# A minibinder for a DUF2787 family protein

The target was a DUF2787 family protein from Gammaproteobacteria.

Target sequence: MKLLLNPTPFKLSPKFIIHLQQAIGNEEFDCEASSITLNFRDSSYSSEAGGYHPVEILLCKSGNQDKWSISYITDFAYYGFPYAELVKELDFDIEHFIFTTPYSKPMHINHESVKDMFNLWQRNFLTYLEFDAYDQVEVSAS

Starting binder sequence: MEKPILIDKSAAKMSEEEILEQLEAYAKLIEVNAEETGDEEEGREQMETLVELMEFRLRVAREAKQ

Predicted complex (target, then binder):
């Protein structure tokens, strides 16, 4: 499947697009699917041992077009004491124009500081992909 | 609401440069939010929590390289 993306307010690296295409391109999907969820996991990640944070990306089809839109990109981390729970640490909710993190109040994704955070996240995510940090990559469509 | 304490050793896989870049990026978010809302006390509390997190992450990253 060739992945064509609608524009986003974030500057997407060509490597980012290639990695999404590679993850999807090995899957057979119903041509009627309207969403694709990608989950990247380090199976050894725990609050005790550490590791690479899970990442979830949701793609949604807009109307009857061949292009997909990124609905959200979410990076998770263990959070809390004395019992850590896996929570959203960086949530780029592109569909609703909201960025959330536990360390500040929600912000609109057009803020330059949110774009800076996305650029940093993307660079690090691509680096981790090149290290094969995620031993589990799940792609599903519905 | 009480400030949660992040218990996370993800920094064992991160360089000190990555951790410091995160600190700068999060600090900028907190500063912009405090300016827009005018809530300086909440901004100071958020900054304190961030500093504690980043000091923990730096310690973990340094120990992982020993």
């Amino acid at each position: 499947m060739k992945l064509l993306l609608n524009p986003t307010p974030f500057k997407l690296s060509p490597k980012f697009i290639i990695h999404l295409q590679q993850a999807i391109g090995n899957e057979e999907f119903d041509c009627e699917a309207s969403s694709i969820t990608l989950n990247f996991r380090d199976s050894s990640y725990s609050s005790e041992a550490g590791g690479y944070h899970p990442v979830e990306i949701l793609l949604c089809k807009s109307g009857n077009q061949d292009k997909w839109s990124i609905s959200y990109i979410t990076d998770f981390a263990y959070y809390g004491f004395p019992y850590a729970e896996l929570v959203k640490e960086l949530d780029f909710d592109i569909e609703h124009f909201i960025f959330t993190t536990p360390y500040s109040k929600p912000m609109h994704i057009n803020h330059e500081s949110v774009k800076d955070m996305f650029n940093l996240w993307q660079r690090n995510f691509l680096t981790y992909l090149e290290f094969d940090a995620y031993d589990q990559v799940e792609v599903s469509a519905s | 609401m009480e400030k949660p304490i992040l218990i996370d050793k993800s920094a064992a896989k991160m360089s000190e440069e990555e951790i410091l870049e995160q600190l700068e990026a999060y600090a900028k978010l907190i500063e912009v939010n405090a300016e827009e809302t005018g809530d300086e006390e909440e901004g100071r509390e958020q900054m304190e929590t961030l500093v504690e997190l980043m000091e923990f992450r730096l310690r973990v990253a340094r120990e992982a390289k020993q």

All structures and binding outcomes described here were predicted by computation rather than measured.

## Helix 1 and the target's nonpolar patch

Round 1 made the mutation Leu29Phe in the binder's helix 1, and by the model's reckoning the variant was a weaker binder than the starting design. Leu29 had nestled against target Phe99, Met107, Ser113 and Val114, whereas the variant could not be placed on the target with confidence. Phenylalanine kept the position nonpolar, so its larger, rigid ring may have been the difficulty. The starting design remained the current lead.

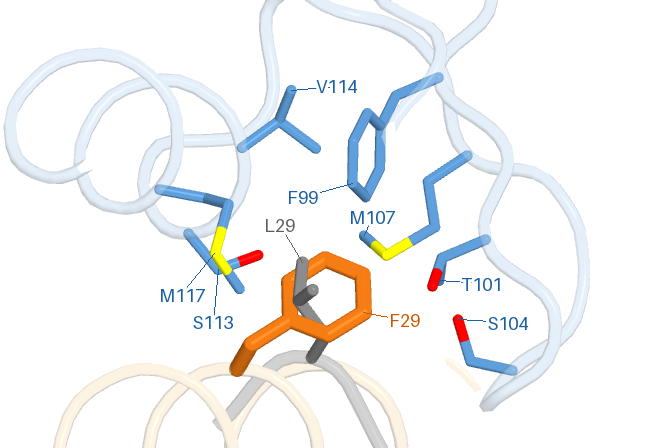
Leu29Phe, with the old side chain in gray, the new one in orange and target residues, including Phe99, Met107 and Val114, in blue. Dashes in these pictures mark polar contacts in a single prediction; the text follows the consensus of the predictions, so the two can differ.

Round 2 brought Tyr26Phe, also in helix 1, and predicted affinity rose relative to the current lead. Tyr26 had lain against target Leu90, Thr101, Tyr103 and Met117. Phe26 kept these neighbors and also touched target Glu89. Elsewhere, binder Glu18 gained a hydrogen bond to target Tyr128, while the binder's N-terminal loop lost contacts with target Gly80 and the Glu48 backbone. Burying a hydroxyl without a hydrogen-bond partner is costly, which may be why the plain ring suited this site. Phe26 was carried forward.

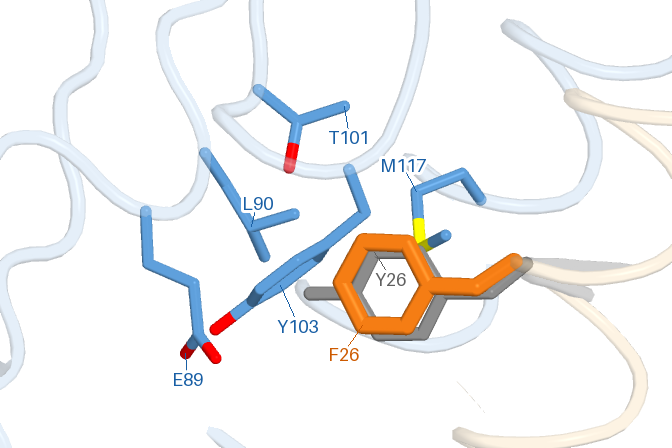
Tyr26Phe among target Glu89, Leu90, Thr101, Tyr103 and Met117.

In round 3, Leu29Gln fell far short of the current lead in predicted binding. The leucine now touched target Met117 as well as its earlier partners, but the glutamine variant had no reliable bound structure. The two side chains are similar in size, so the likely cost was placing a polar amide against a largely oily surface. Leu29 stayed.

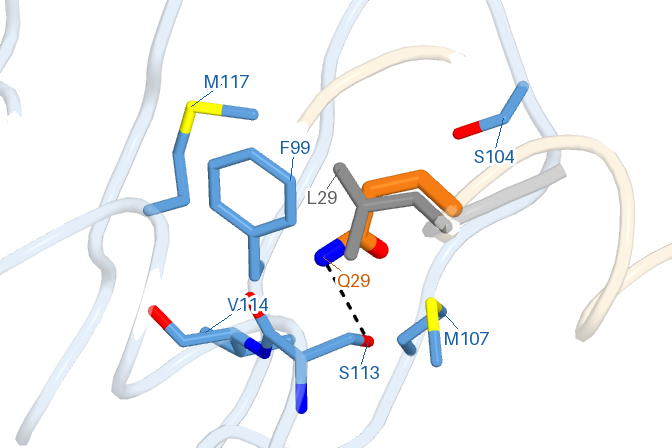
Leu29Gln near target Phe99, Met107, Val114 and Met117.

Round 4 combined Ser10Leu, in the binder's loop, with Leu29Gln. After these mutations, the binder was predicted to hold the target more loosely than the current lead did. Ser10 had rested on target His53 and Leu29 on the nonpolar patch, but the placement of their replacements was uncertain. Gln29 had been damaging by itself and could account for the loss, so little could be concluded about Leu10. Neither was kept.

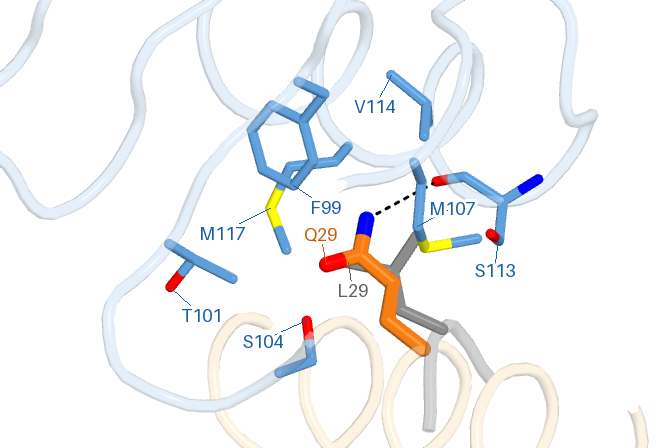
Leu29Gln in the double mutant, with target Phe99, Met107, Ser113 and Met117.

## The N-terminal loop and the charged contacts

With Ser10Gln in round 5, the binder was expected to bind worse than the current lead. Ser10 had simply touched target His53. Gln10 kept that contact and added a hydrogen bond to it, and binder Leu6 came against target Tyr79. These gains did not explain the loss, a reminder that an extra hydrogen bond need not improve a design. Ser10 was retained.

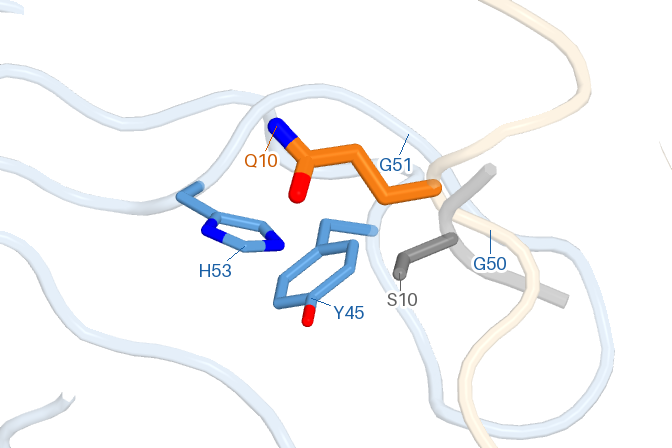
Ser10Gln beside target Tyr45, Gly50, Gly51 and His53.

Round 6 paired Lys13Ile in the loop with Lys28His in helix 1, and the model rated the variant a weaker binder than the current lead. Lys13 had lain along target Gly51 and Tyr52, while Lys28 had touched target Ser113 and formed a salt bridge with Asp116. No dependable complex emerged for the variant. Both replacements were shorter and largely uncharged, so lost reach or charge may have mattered, but their effects could not be separated. Both were dropped.

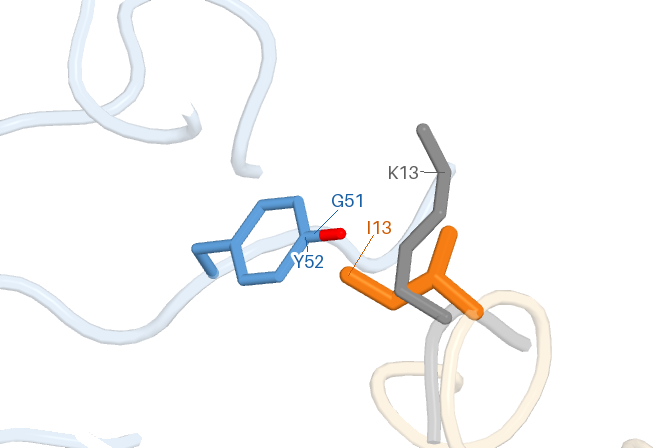
Lys13Ile next to target Gly51 and Tyr52.

Round 7 introduced Glu42Tyr in helix 2, leaving predicted affinity about level with the current lead. Glu42 had both leaned on target Lys105 and formed a salt bridge with it. Tyr42 kept the contact without the charge, and binder Asp39 took up a salt bridge to the same lysine, which may have compensated. The mutation was not adopted.

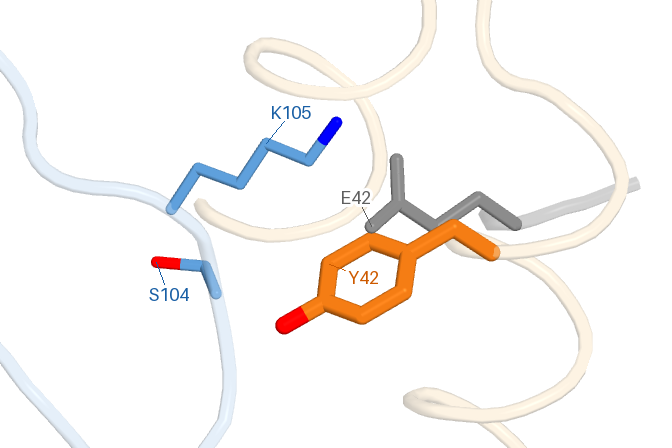
Glu42Tyr with target Ser104 and Lys105.

In round 8, Asp8Glu in the loop together with Glu21Arg in helix 1 underperformed the current lead in computed binding. Asp8 had only grazed target Tyr45, Ser46, Ser47 and Tyr78, whereas Glu21 had rested on target Leu120 and made a salt bridge with Arg123. The variant's position on the target was uncertain. Putting an arginine opposite another arginine was a plausible cause, although neither mutation was tested alone. The current lead was unchanged.

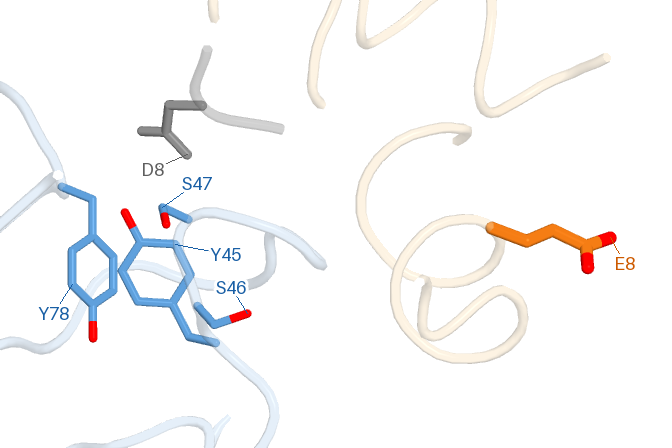
Asp8Glu, with the variant laid onto the earlier design's pose, near target Tyr45, Ser46, Ser47 and Tyr78.

## Along helix 1 and beside target Tyr79

After Ala25Lys in round 9, the binder was predicted to grip the target more tightly than the current lead did. The small alanine in helix 1 had reached only target Met117, but Lys25 extended across Asp116, Met117 and Leu120. Binder Leu6 also met target Tyr79, while binder Lys28 lost its contact with target Ser113 and its salt bridge to Asp116. Lysine's long hydrocarbon stem probably helped by covering surface that a methyl group could not reach. Lys25 joined the current lead.

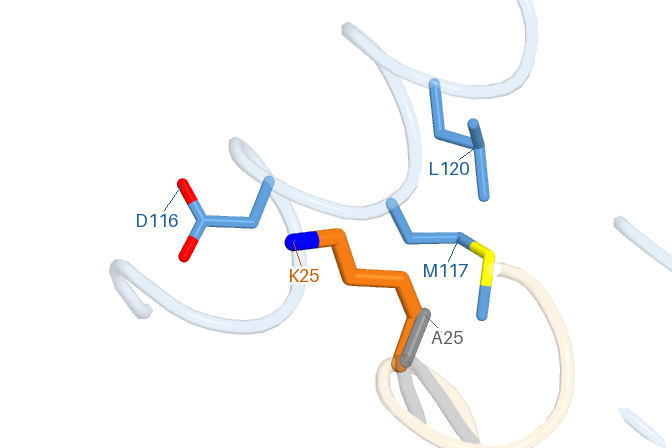
Ala25Lys against target Asp116, Met117 and Leu120.

With Glu36Asp in helix 1, the round 10 variant was expected to bind worse than the current lead. Glu36 had hydrogen-bonded to target His111, which Asp36 scarcely reached, and binder Phe26 also lost touch with target Thr101. Aspartate has the same charge but is one methylene shorter, so length appeared to matter here. Glu36 stayed.

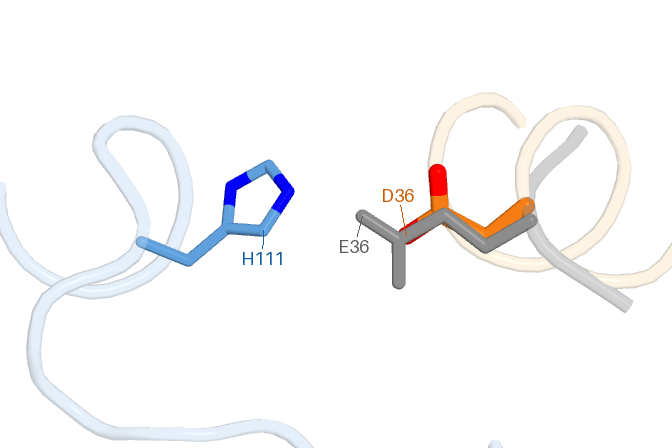
Glu36Asp and target His111.

Round 11 combined Pro4Leu in the loop with Leu29Ile in helix 1, giving what the model judged a stronger binder than the current lead. Pro4 had only brushed target Phe81, whereas Leu4 settled against target Tyr79. Ile29 kept target Phe99, Met107 and Ser113 and exchanged Val114 for Met117. Binder Ile30 and Gln46 gained contact with target Tyr103, while binder Glu18 lost its hydrogen bond to target Tyr128. A better nonpolar fit at either site could have been responsible, and both mutations were carried forward.

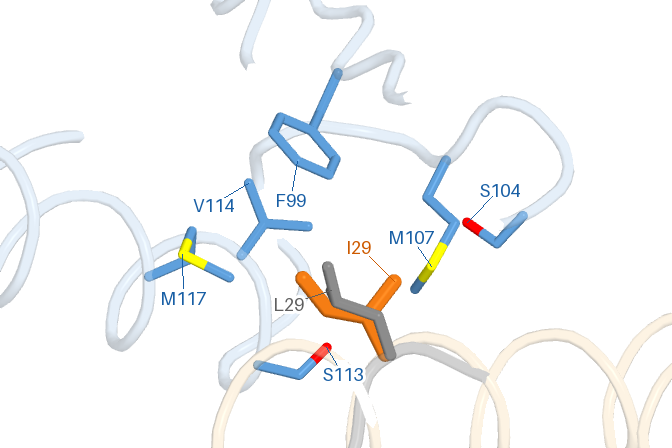
Leu29Ile among target Phe99, Met107, Ser113, Val114 and Met117.

Round 12 tried Ile29Met, which lowered predicted affinity relative to the current lead. Met29 touched all of isoleucine's partners plus target Val114. New contacts appeared elsewhere, including a hydrogen bond from binder Asn33 to target Ser104, but binder Ile30 and Gln46 came away from target Tyr103. Taken with the phenylalanine and glutamine results, this suggested that the site preferred a compact, branched hydrocarbon to a flexible, bulky or polar side chain. Ile29 was retained.

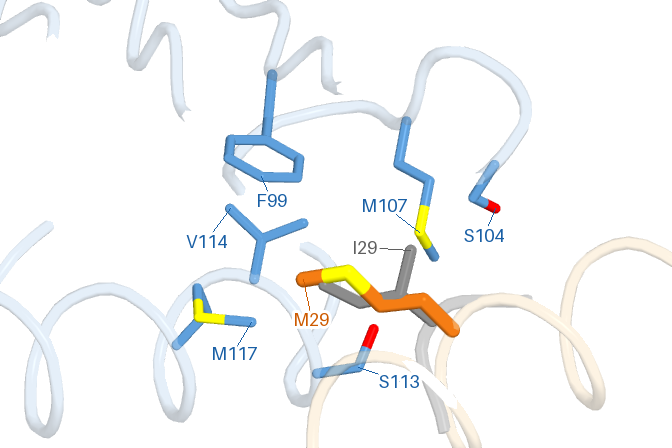
Ile29Met with target Phe99, Met107, Ser113, Val114 and Met117.

In round 13, the loop mutation Leu6Met roughly matched the current lead in modelled binding. Leu6 had by now only skimmed target Tyr79, and Met6 made fuller contact with it. Binder Asp8 and Ser10 also came against target Tyr78 and Tyr45, respectively. This added contact in the loop brought no evident benefit, and Leu6 stayed.

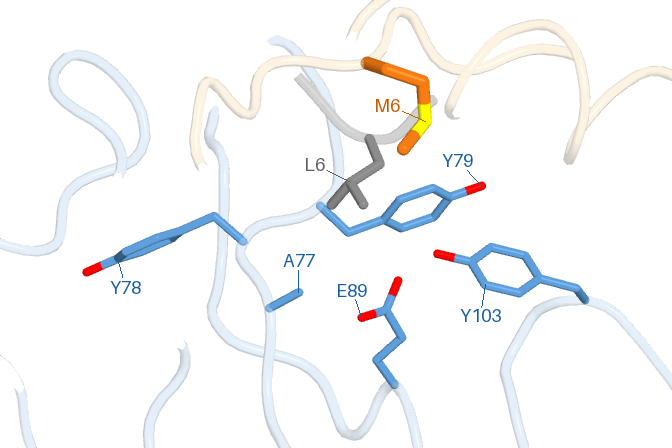
Leu6Met near target Ala77, Tyr78 and Tyr79.

After Val32Leu in round 14, the binder was predicted to hold on far more loosely than the current lead. Val32, in helix 1, had sat against target Met107, and Leu32 touched both Met107 and His111. Binder Asp8 gained contact with target Tyr78, and binder Glu18 regained its hydrogen bond to target Tyr128. The longer side chain may have crowded the site, but the contacts did not account for so large a drop. Val32 was kept.

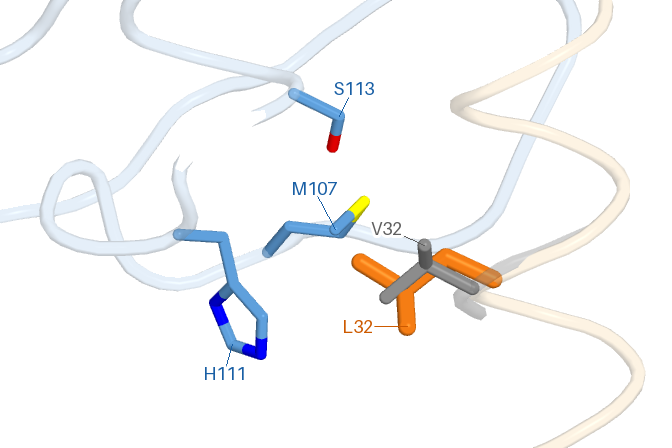
Val32Leu beside target Met107, His111 and Ser113.

## Helix 2 and the target loop from Ser47 to His53

With Leu53Val and Val60Phe, both in helix 2, the round 15 variant was expected to bind better than the current lead. Val53 rested on target Tyr103 as the leucine had. Val60 had made no steady contact, and Phe60 just brushed target Glu48 and Ala49. These small differences offered no clear explanation, and neither mutation could be credited alone. Both entered the current lead.

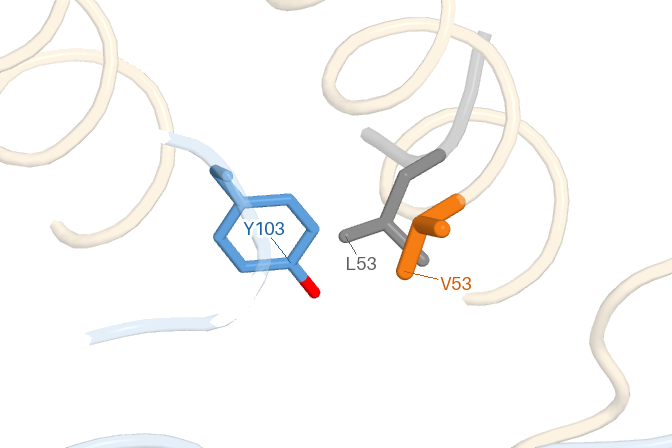
Leu53Val against target Tyr103.

Round 16 made Asp8Asn and Ala12Thr in the binder's loop, and by the model's estimate the variant was a stronger binder than the current lead. Position 8 traded a glancing contact with target Tyr78 for equally light ones with Gly80 and Phe81. Ala12 had lacked a steady partner, whereas Thr12 lay against target His53 and hydrogen-bonded to it. Binder Ala11 gained a backbone-to-backbone hydrogen bond with target Ser47, and binder Lys13 and Glu18 reached target Gly50 and Asn124, respectively. The pair may have seated the loop more securely, though their separate contributions were unknown. Both were kept.

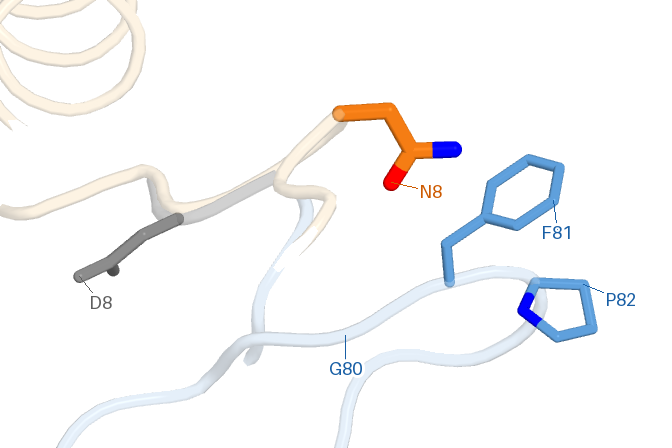
Asp8Asn, with the old binder laid onto the new pose, near target Gly80, Phe81 and Pro82.

## The interface as a whole

The best design carried Pro4Leu, Asp8Asn, Ala12Thr, Ala25Lys, Tyr26Phe, Leu29Ile, Leu53Val and Val60Phe. It was predicted to bind far better than the starting design, and its interface was modelled with confidence.

Final binder sequence: MEKLILINKSATKMSEEEILEQLEKFAKIIEVNAEETGDEEEGREQMETLVEVMEFRLRFAREAKQ

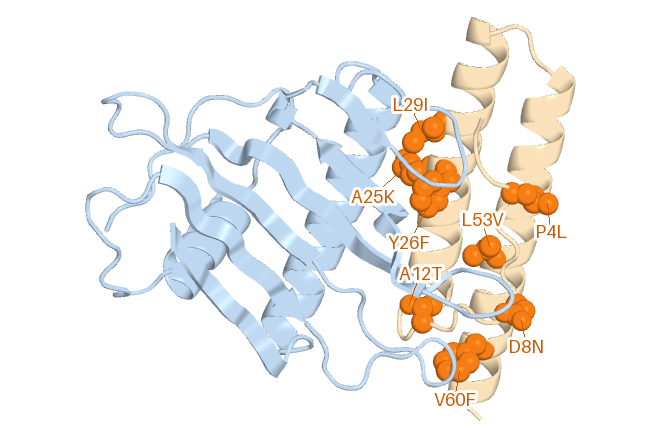
The whole final complex, with the target in pale blue, the binder in pale orange and the side chains that differ from the start as orange spheres.

The predictions favored a closely fitted helix 1 on the target surface formed by Leu90, Phe99, Tyr103, Met107 and Met117. On the binder, this meant an aromatic ring without a hydroxyl at position 26, a branched aliphatic side chain at 29, a small valine at 32 and the long reach of lysine at 25. Binder Ile30, Gln46, Leu50 and Val53 also gathered around target Tyr103.

Around this core, the predictions favored a glutamate at binder position 36, long enough to hydrogen-bond to target His111. The best design also retained salt bridges from binder Glu21, Glu42 and Arg57 to target Arg123, Lys105 and Glu89, respectively, although tyrosine was tolerated at 42. Its loop kept a small serine at 10, formed backbone hydrogen bonds through Ala11 and Lys13, and offered Thr12 to target His53.

The changes most strongly disfavored were a polar glutamine at binder position 29 and a larger leucine at 32. The predictions also went against phenylalanine or methionine at 29, aspartate at 36 and glutamine at 10. Several of these variants gained contacts, so a side chain's size, shape and polarity appeared to matter more than how much of the target it touched.